The binder in this study covers a helical surface on a TetR/AcrR family transcriptional regulator from Bacteroidota, where leucines and glycines lie among polar and acidic side chains. The binder is a nanobody, and both chains are numbered sequentially, without an antibody numbering scheme. Every structure and every outcome here is computed, and none has been measured in a laboratory.

The target: MYATISKTKKTLIDAARELFASHGKNNTTMNDIAEASNKGRRTLYTYFKNKDEVYKAVIENEVNIVMQALSENAQSNLDPYEKLKSHIIIHLESIKNSVTRNGTLRADFFRDIYEVERTRRKMDTLELGLIQGILEEGVEKKEFKQTDTEVLSTIILYSLKGLEVPYIRQNIPKFEENKEEIVEVIFKGIRRNH

The starting nanobody: EVQLVESGGGLVQPGGSLRLSCTASGMIGFIQAMGWYRQAPGNQRELAATINNAGHTKYADSVKGRFTISRDKNTVYLQMNSLKPEDTAVYYCHLRVLTDDLRRLSYWGQGTQVTVSS

The predicted pose of the binder on its target:
Amino acid sequence: MYATISKTKKTLIDAARELFASHGKNNTTMNDIAEASNKGRRTLYTYFKNKDEVYKAVIENEVNIVMQALSENAQSNLDPYEKLKSHIIIHLESIKNSVTRNGTLRADFFRDIYEVERTRRKMDTLELGLIQGILEEGVEKKEFKQTDTEVLSTIILYSLKGLEVPYIRQNIPKFEENKEEIVEVIFKGIRRNH
Amino acid sequence: EVQLVESGGGLVQPGGSLRLSCTASGMIGFIQAMGWYRQAPGNQRELAATINNAGHTKYADSVKGRFTISRDKNTVYLQMNSLKPEDTAVYYCHLRVLTDDLRRLSYWGQGTQVTVSS
């Protein structure tokens, strides 16, 4: 569970995200953000020293949205196998939705590699824990084969990370429309035989 | 630095109930799991119950149906019902975390005594 941010801070972040997505970070000023949010420059500077701090908050908010979706899946009433498959699909869909929603912001995001790497470490940490928790549930309930859940969760996490760039670039022909079937083929072997 | 503060132990008659709590504070990484282990005199520390960050619970066979683990943010609870003399032990809060560099760390509480006696 992530800490709740104030309504005002969230409003500022949302306004900044839209401006960064449409005009780019370089073409957006602190004054533009204040105007778009209808909160005034003094209020904006109460929360953020400069544009880089606003940009960092936008990136973190996008990551928090994904992390919430993954957490909700892990805590759902689905059986562990369905949770695992759904986790993978949610991860991939979140990347697709980020590209769609954040056009120009995404381009600036890649140029700011240091901020991306730090934010990704937080997401990676949560995701690793969620994957391992799903695997532990499946093993405990005897739905999955006995396995080293620390090792397997790590391999799954790095596999998802390795798919991100090829998926964004559409370098895996027909994967988008077949991803549920492919995930089933890859992971059906984790299940215990009857 | 991480601190675990336990409470709720004590003396109870067989068939009674107790509720343990443990709150984690400080520079906590990402909580992967919280739980309770117990150690009776002369025995090794053993799992009683855990709950992970996906909400999955795991119980020792000896406590299933009688103990219920739950978590609210940084606090874990163990509801212990239908207590038996063999449940007498020191109960230790256990916290598993992941750091930003994906290291797995564990922290232990100081322990709280649970005694079930006529």
């Amino acid at each position: 569970m992530y800490a709740t941010i104030s309504k005002t801070k969230k409003t500022l972040i949302d306004a900044a995200r839209e401006l960064f997505a449409s005009h780019g970070k370089n073409n957006t000023t602190m004054n533009d953000i204040a105007e778009a949010s209808n909160k005034g420059r003094r209020t904006l500077y109460t929360y953020f020293k400069n544009k880089d701090e606003v940009y960092k908050a936008v990136i973190e908010n996008e990551v928090n949205i994904v992390m919430q979706a993954l957490s909700e899946n892990a805590q759902s009433n689905l059986d562990p196998y369905e949770k695992l498959k759904s986790h993978i699909i949610i991860h991939l869909e979140s990347i697709k939705n980020s590209v769609t929603r954040n056009g120009t912001l995404r381009a600036d995001f890649f140029r700011d590699i240091y901020e991306v790497e730090r934010t990704r470490r937080k997401m990676d940490t949560l995701e690793l824990g969620l994957i391992q928790g799903i695997l532990e549930e499946g093993v405990e309930k005897k739905e999955f084969k006995q396995t080293d859940t620390e090792v397997l969760s790590t391999i799954i996490l790095y596999s998802l990370k390795g798919l991100e760039v090829p998926y964004i670039r559409q370098n895996i022909p027909k994967f988008e429309e077949n991803k549920e079937e492919i995930v089933e083929v890859i992971f059906k072997g984790i299940r215990r035989n009857h | 630095e991480v601190q675990l503060v336990e409470s709720g132990g004590g003396l109870v008659q067989p068939g009674g109930s107790l509720r343990l709590s443990c709150t984690a504070s400080g520079m906590i990484g990402f909580i992967q799991a919280m739980g309770w282990y117990r150690q009776a005199p002369g025995n090794q520390r053993e799992l009683a119950a855990t709950i992970n960050n996906a909400g999955h619970t795991k119980y020792a066979d000896s406590v299933k149906g009688r103990f219920t683990i739950s978590r609210d943010k940084n606090t874990v609870y163990l509801q212990m019902n239908s207590l038996k003399p063999e449940d007498t032990a020191v109960y230790y809060c256990h916290l598993r975390v992941l750091t930003d560099d994906l290291r797995r760390l564990s922290y232990w509480g100081q322990g709280t005594q649970v005694t079930v006696s006529s």

Each variant is built on the current lead, initially this nanobody, and compared with it.

R96, in the binder's CDR3, forms a salt bridge with the target's E136, so what does R96V do? It is predicted to weaken binding. The variant cannot be placed reliably, probably because valine has neither the reach nor the charge to hold the glutamate.

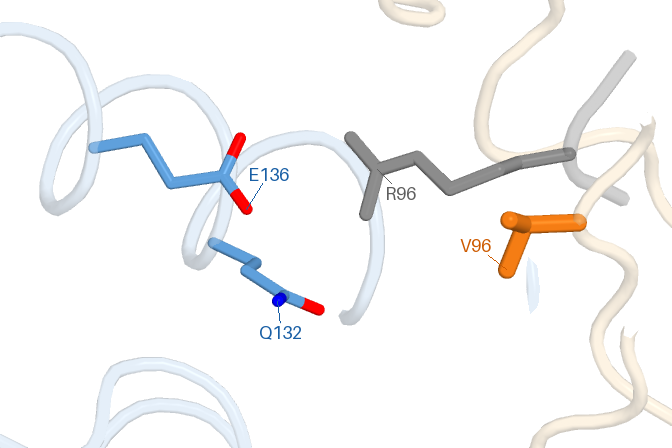
R96V near the target's Q132 and E136, with the old side chain gray, the new one orange and target residues blue. Here and below, any dashes link polar atoms that lie close in one sampled model; a bond that most other predictions lack is treated as absent in the text.

What about Q32S/N52T/K58H? Q32, in CDR1, rests on the target's G129 and hydrogen-bonds to Q132, while in CDR2, N52 grazes the target's G133 and E136 and K58 lies against E140. Predicted affinity falls. The binding geometry becomes uncertain, and no single swap can be blamed.

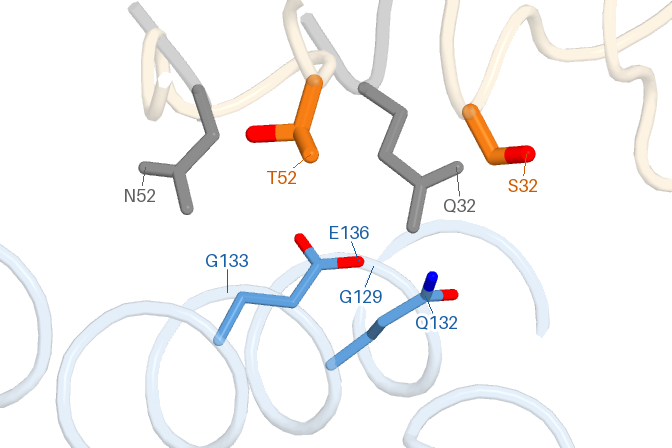
Q32S and N52T with the target's G129, Q132, G133 and E136.

L102, in CDR3, sits against the target's D124, T125 and L128. How does L102T fare? This swap is predicted to impair binding, and no dependable arrangement emerges. Smaller, more polar threonine probably covers that patch less well.

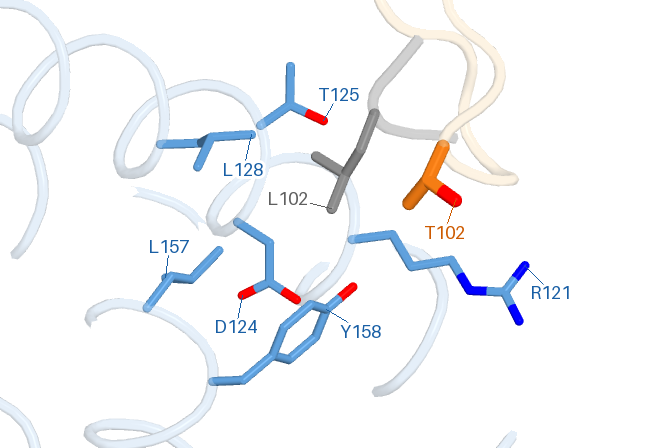
L102T among the target's D124, T125 and L128.

Nearby, D100 only brushes the target's R121 and T125. What follows from D100Y? Predicted affinity drops, leaving the binder's position in doubt. The bulky ring may be hard to accommodate, though the contacts do not settle the cause.

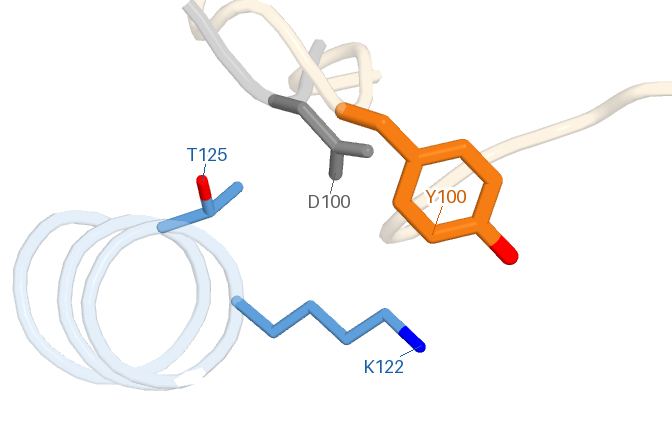
D100Y, superimposed on the earlier complex, with the target's K122 and T125.

What happens with N52Q, given the asparagine's glancing contact with the target's G133 and E136? It is predicted to strengthen binding greatly, and the variant becomes the current lead. Q52 lies against G133 and hydrogen-bonds to its backbone and to E136. One extra methylene apparently brings the amide within reach of these partners.

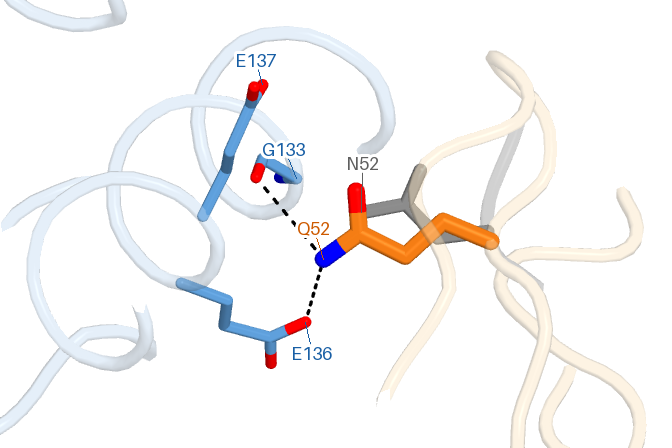
N52Q beside the target's G133, E136 and E137.

Q32 in this lead hydrogen-bonds to the target's Q132. Where does Q32L take us? Predicted affinity falls sharply, and the complex cannot be modelled with confidence. Leucine cannot make that bond, which may matter in this particular background.

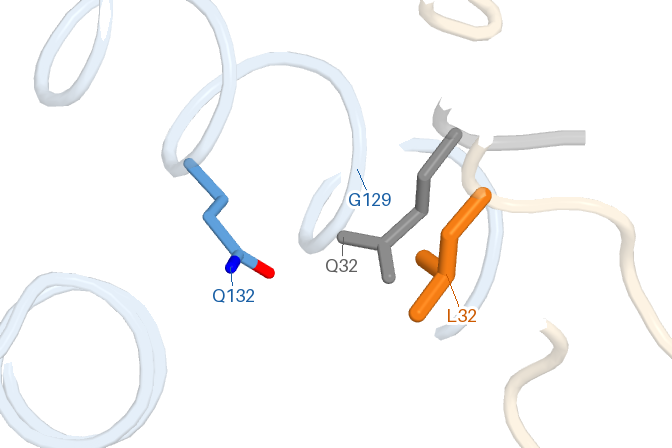
Q32L with the target's G129 and Q132.

H56, in CDR2, touches the target's E137 and K141 and hydrogen-bonds to E140. What is the effect of H56F? The swap is predicted to improve binding and is carried forward. F56 lies across all of those residues, and the binder's K58 gains a salt bridge with E140. Glutamate and lysine have nonpolar stems, which plausibly make a good bed for a phenyl ring.

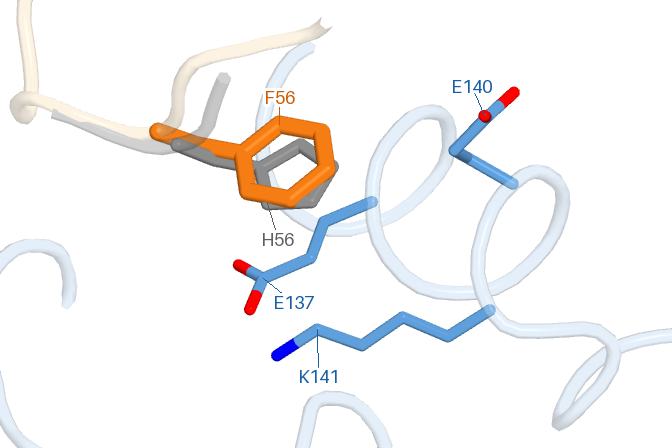
H56F against the target's E137, E140 and K141.

With F56 present and Q32 still bonded to the target's Q132, what does Q32L do? Predicted affinity is about the same, so the lead stands. L32 settles against the target's G129. Perhaps the improved CDR2 makes the hydrogen bond dispensable, which would explain why one swap behaves differently in two backgrounds.

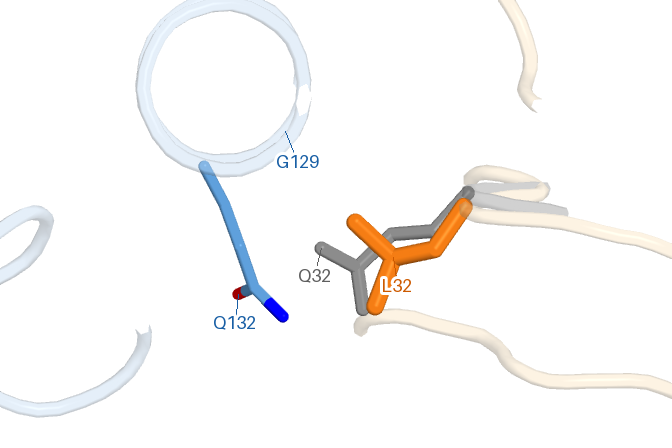
Q32L in the F56 background, with the target's G129 and Q132.

A54, in CDR2, touches the target's A74. What comes of A54Y? Binding is predicted to stay much as it is, and alanine remains. Y54 contacts the target's A74, L130 and G133 and hydrogen-bonds to E137 and the G133 backbone. However, the binder's Q52 loses its hold on G133, so gains and losses may cancel.

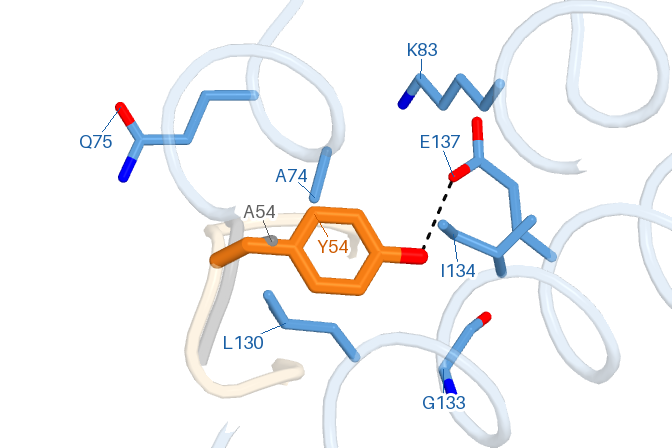
A54Y among the target's A74, L130, G133 and E137.

F56 spans the target's E137, E140 and K141, so how does F56N compare? It is predicted to weaken binding severely. No trustworthy placement is found, and the likely reason is that a small amide cannot replace the ring's broad surface.

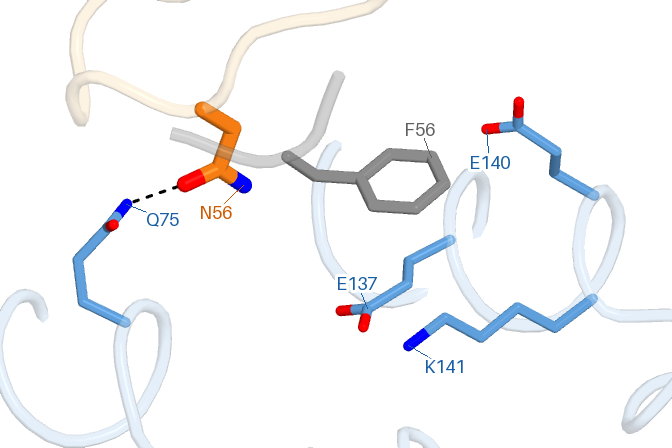
F56N with the target's E137, E140 and K141.

What does R96S do in this lead, where R96 still pairs with the target's E136? Predicted affinity falls steeply. S96 makes no lasting contact with the target, and the binder's Q52 loses its hydrogen bond to the G133 backbone. The salt bridge may therefore help steady neighbouring contacts too.

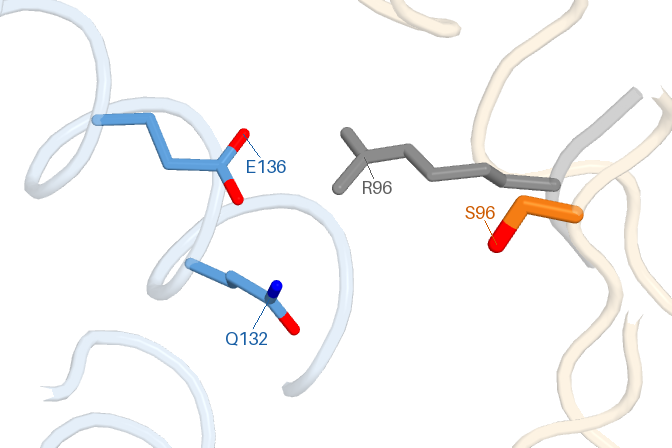
R96S near the target's Q132 and E136.

L98, in CDR3, rests on the target's T125 and L128. How about L98M? This is predicted to impair binding. M98 touches the same residues, so the contacts offer no explanation, although a flexible, unbranched chain might fit less snugly.

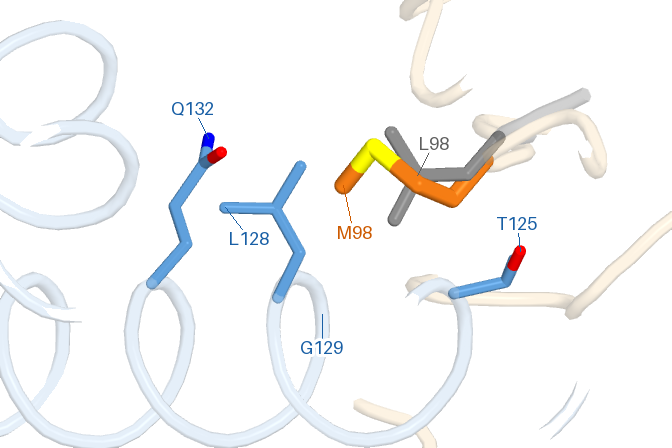
L98M beside the target's T125 and L128.

What results from Q32L/A33S/L98I? Beforehand, Q32 bonds to the target's Q132, A33 has no stable target contact, and L98 meets the target's T125 and L128. Predicted affinity rises, making this the current lead. L32 lies against G129 and Q132, S33 stays out of contact, and I98 keeps leucine's partners. The binder's F30 also gains the target's L130, and its R104 gains L128. Closer nonpolar packing may be responsible, but no one swap can take the credit.

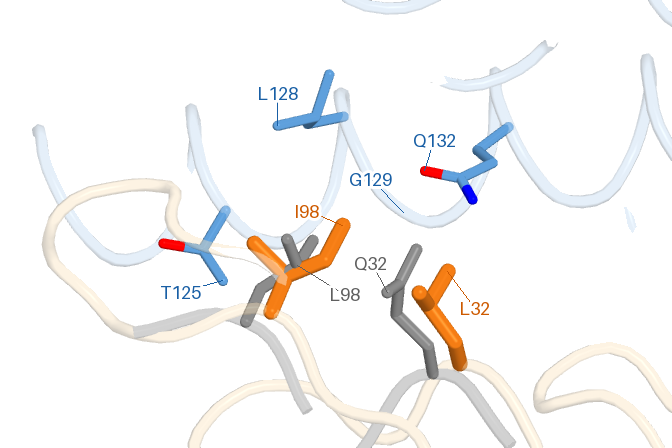
L98I and Q32L with the target's T125, L128, G129 and Q132.

Q52 lies on the target's G133, hydrogen-bonding to its backbone and to E136. What does the reversal Q52N do now? It is predicted to weaken binding. The nanobody sits differently, with N52 touching the target's G129 and bonding to that backbone instead. Glutamine's length again seems to be what reaches G133 and E136.

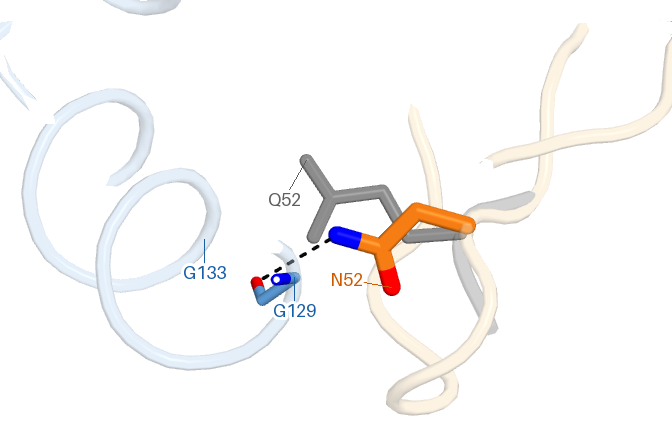
Q52N, with the two binders superimposed, near the target's G129 and G133.

And F56Y/R96L/R104F? F56 covers the target's E137, E140 and K141, and R96 pairs with its E136. R104, in CDR3, touches the target's L128 and E150 and hydrogen-bonds to Q132, S153, T154 and the E150 backbone. Predicted affinity drops heavily, with no credible geometry for the complex. Losing the arginines' polar interactions is a plausible cause, but this variant cannot separate the swaps.

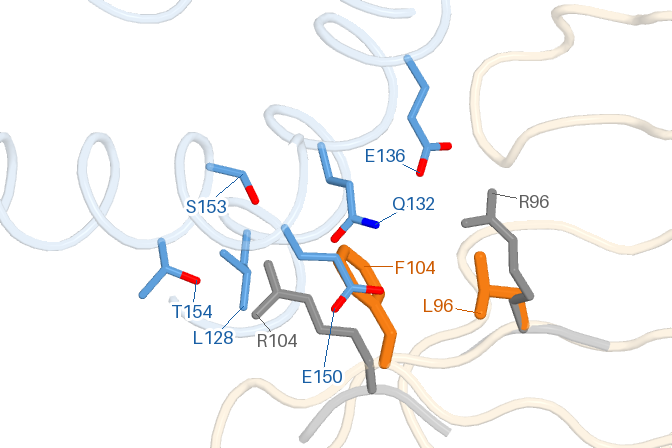
R104F and R96L, superimposed on the earlier complex, with the target's Q132, E136, E150, S153 and T154.

What does F56Y do alone, where phenylalanine covers the target's E137, E140 and K141? Predicted affinity holds level, and the lead keeps F56. Tyrosine makes the same contacts, suggesting that the ring is what counts. It also suggests that the previous variant's loss comes from one or both arginine swaps.

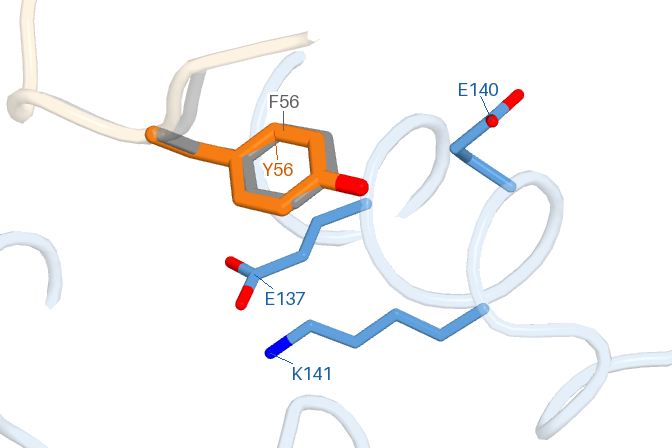
F56Y against the target's E137, E140 and K141.

How does F56N fare in this lead, starting from those same ring contacts? It is predicted to impair binding, though less drastically than before. N56 only skims the target's E137, while the binder's Q52 lets go of the target's G133 and its A54 leaves A74. The ring appears to help seat the whole of CDR2.

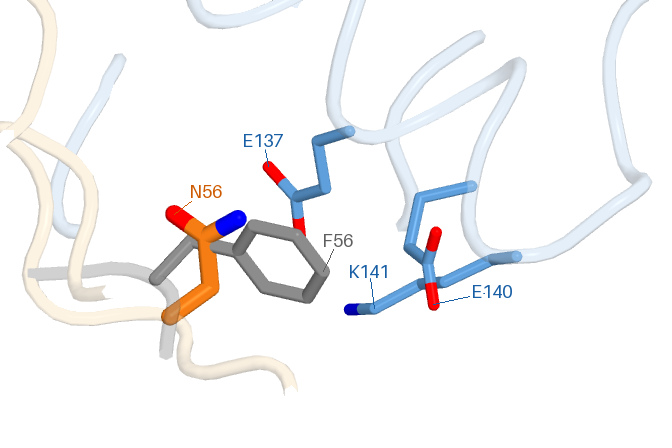
F56N in the L32/S33/I98 background, with the target's E137, E140 and K141.

D100 now rests against the target's R121. What does D100N change? Predicted affinity hardly moves, and the swap is not kept. N100 brushes the target's R121 and T125, while hydrogen bonds from the binder's Q52 to E136 and from its T99 backbone to T125 disappear. The contacts do not explain why this costs so little, but the negative charge seems unnecessary.

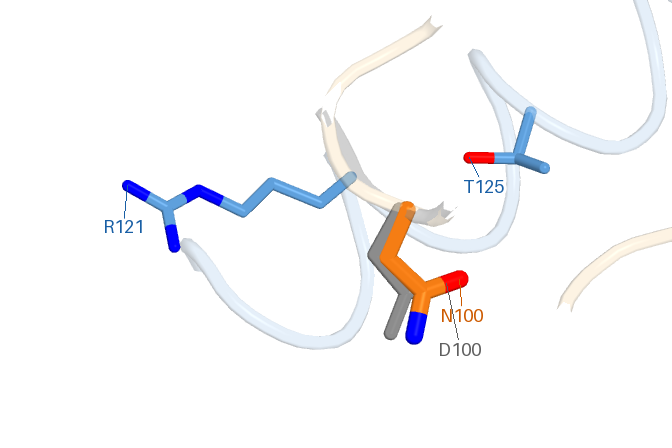
D100N near the target's R121 and T125.

The best design overall carries Q32L/A33S/N52Q/H56F/L98I. Its interface is modelled with confidence, and it is predicted to bind far more strongly than the starting nanobody.

Its sequence: EVQLVESGGGLVQPGGSLRLSCTASGMIGFILSMGWYRQAPGNQRELAATIQNAGFTKYADSVKGRFTISRDKNTVYLQMNSLKPEDTAVYYCHLRVITDDLRRLSYWGQGTQVTVSS

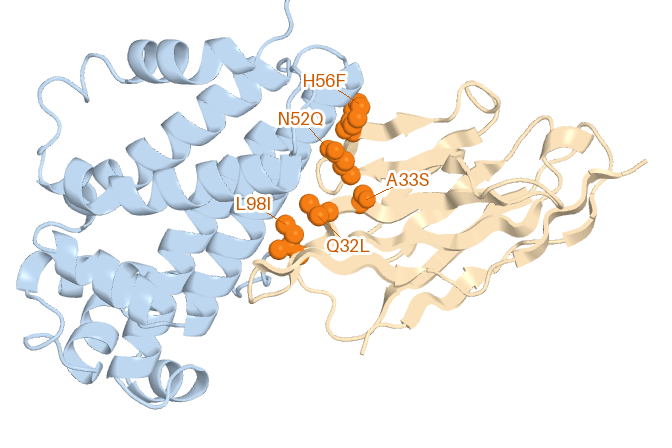
The final complex, with the target pale blue, the binder pale orange and the side chains that differ from the start as orange spheres.

What, then, does this target want? At its acidic patch, the predictions favor glutamine at binder position 52 to reach the target's G133 and E136, and arginine at 96 to pair with E136. They favor phenylalanine or tyrosine at 56 across the target's E137, E140 and K141, with the binder's K58 pairing with E140.

Along the target's stretch from D124 to L130, they favor nonpolar cover: leucine at binder position 102 and a branched side chain, isoleucine or leucine, at 98, alongside F30. Leucine at 32 suits only some backgrounds. R104 and its hydrogen bonds look worth preserving, although neither it nor K58 is swapped alone, and F30 is never varied.

The predictions argue against removing R96, shortening Q52, putting asparagine at 56, or using methionine at 98, tyrosine at 100 or threonine at 102. Extra bulk at 54 brings no predicted gain, perhaps because its new contacts displace existing ones.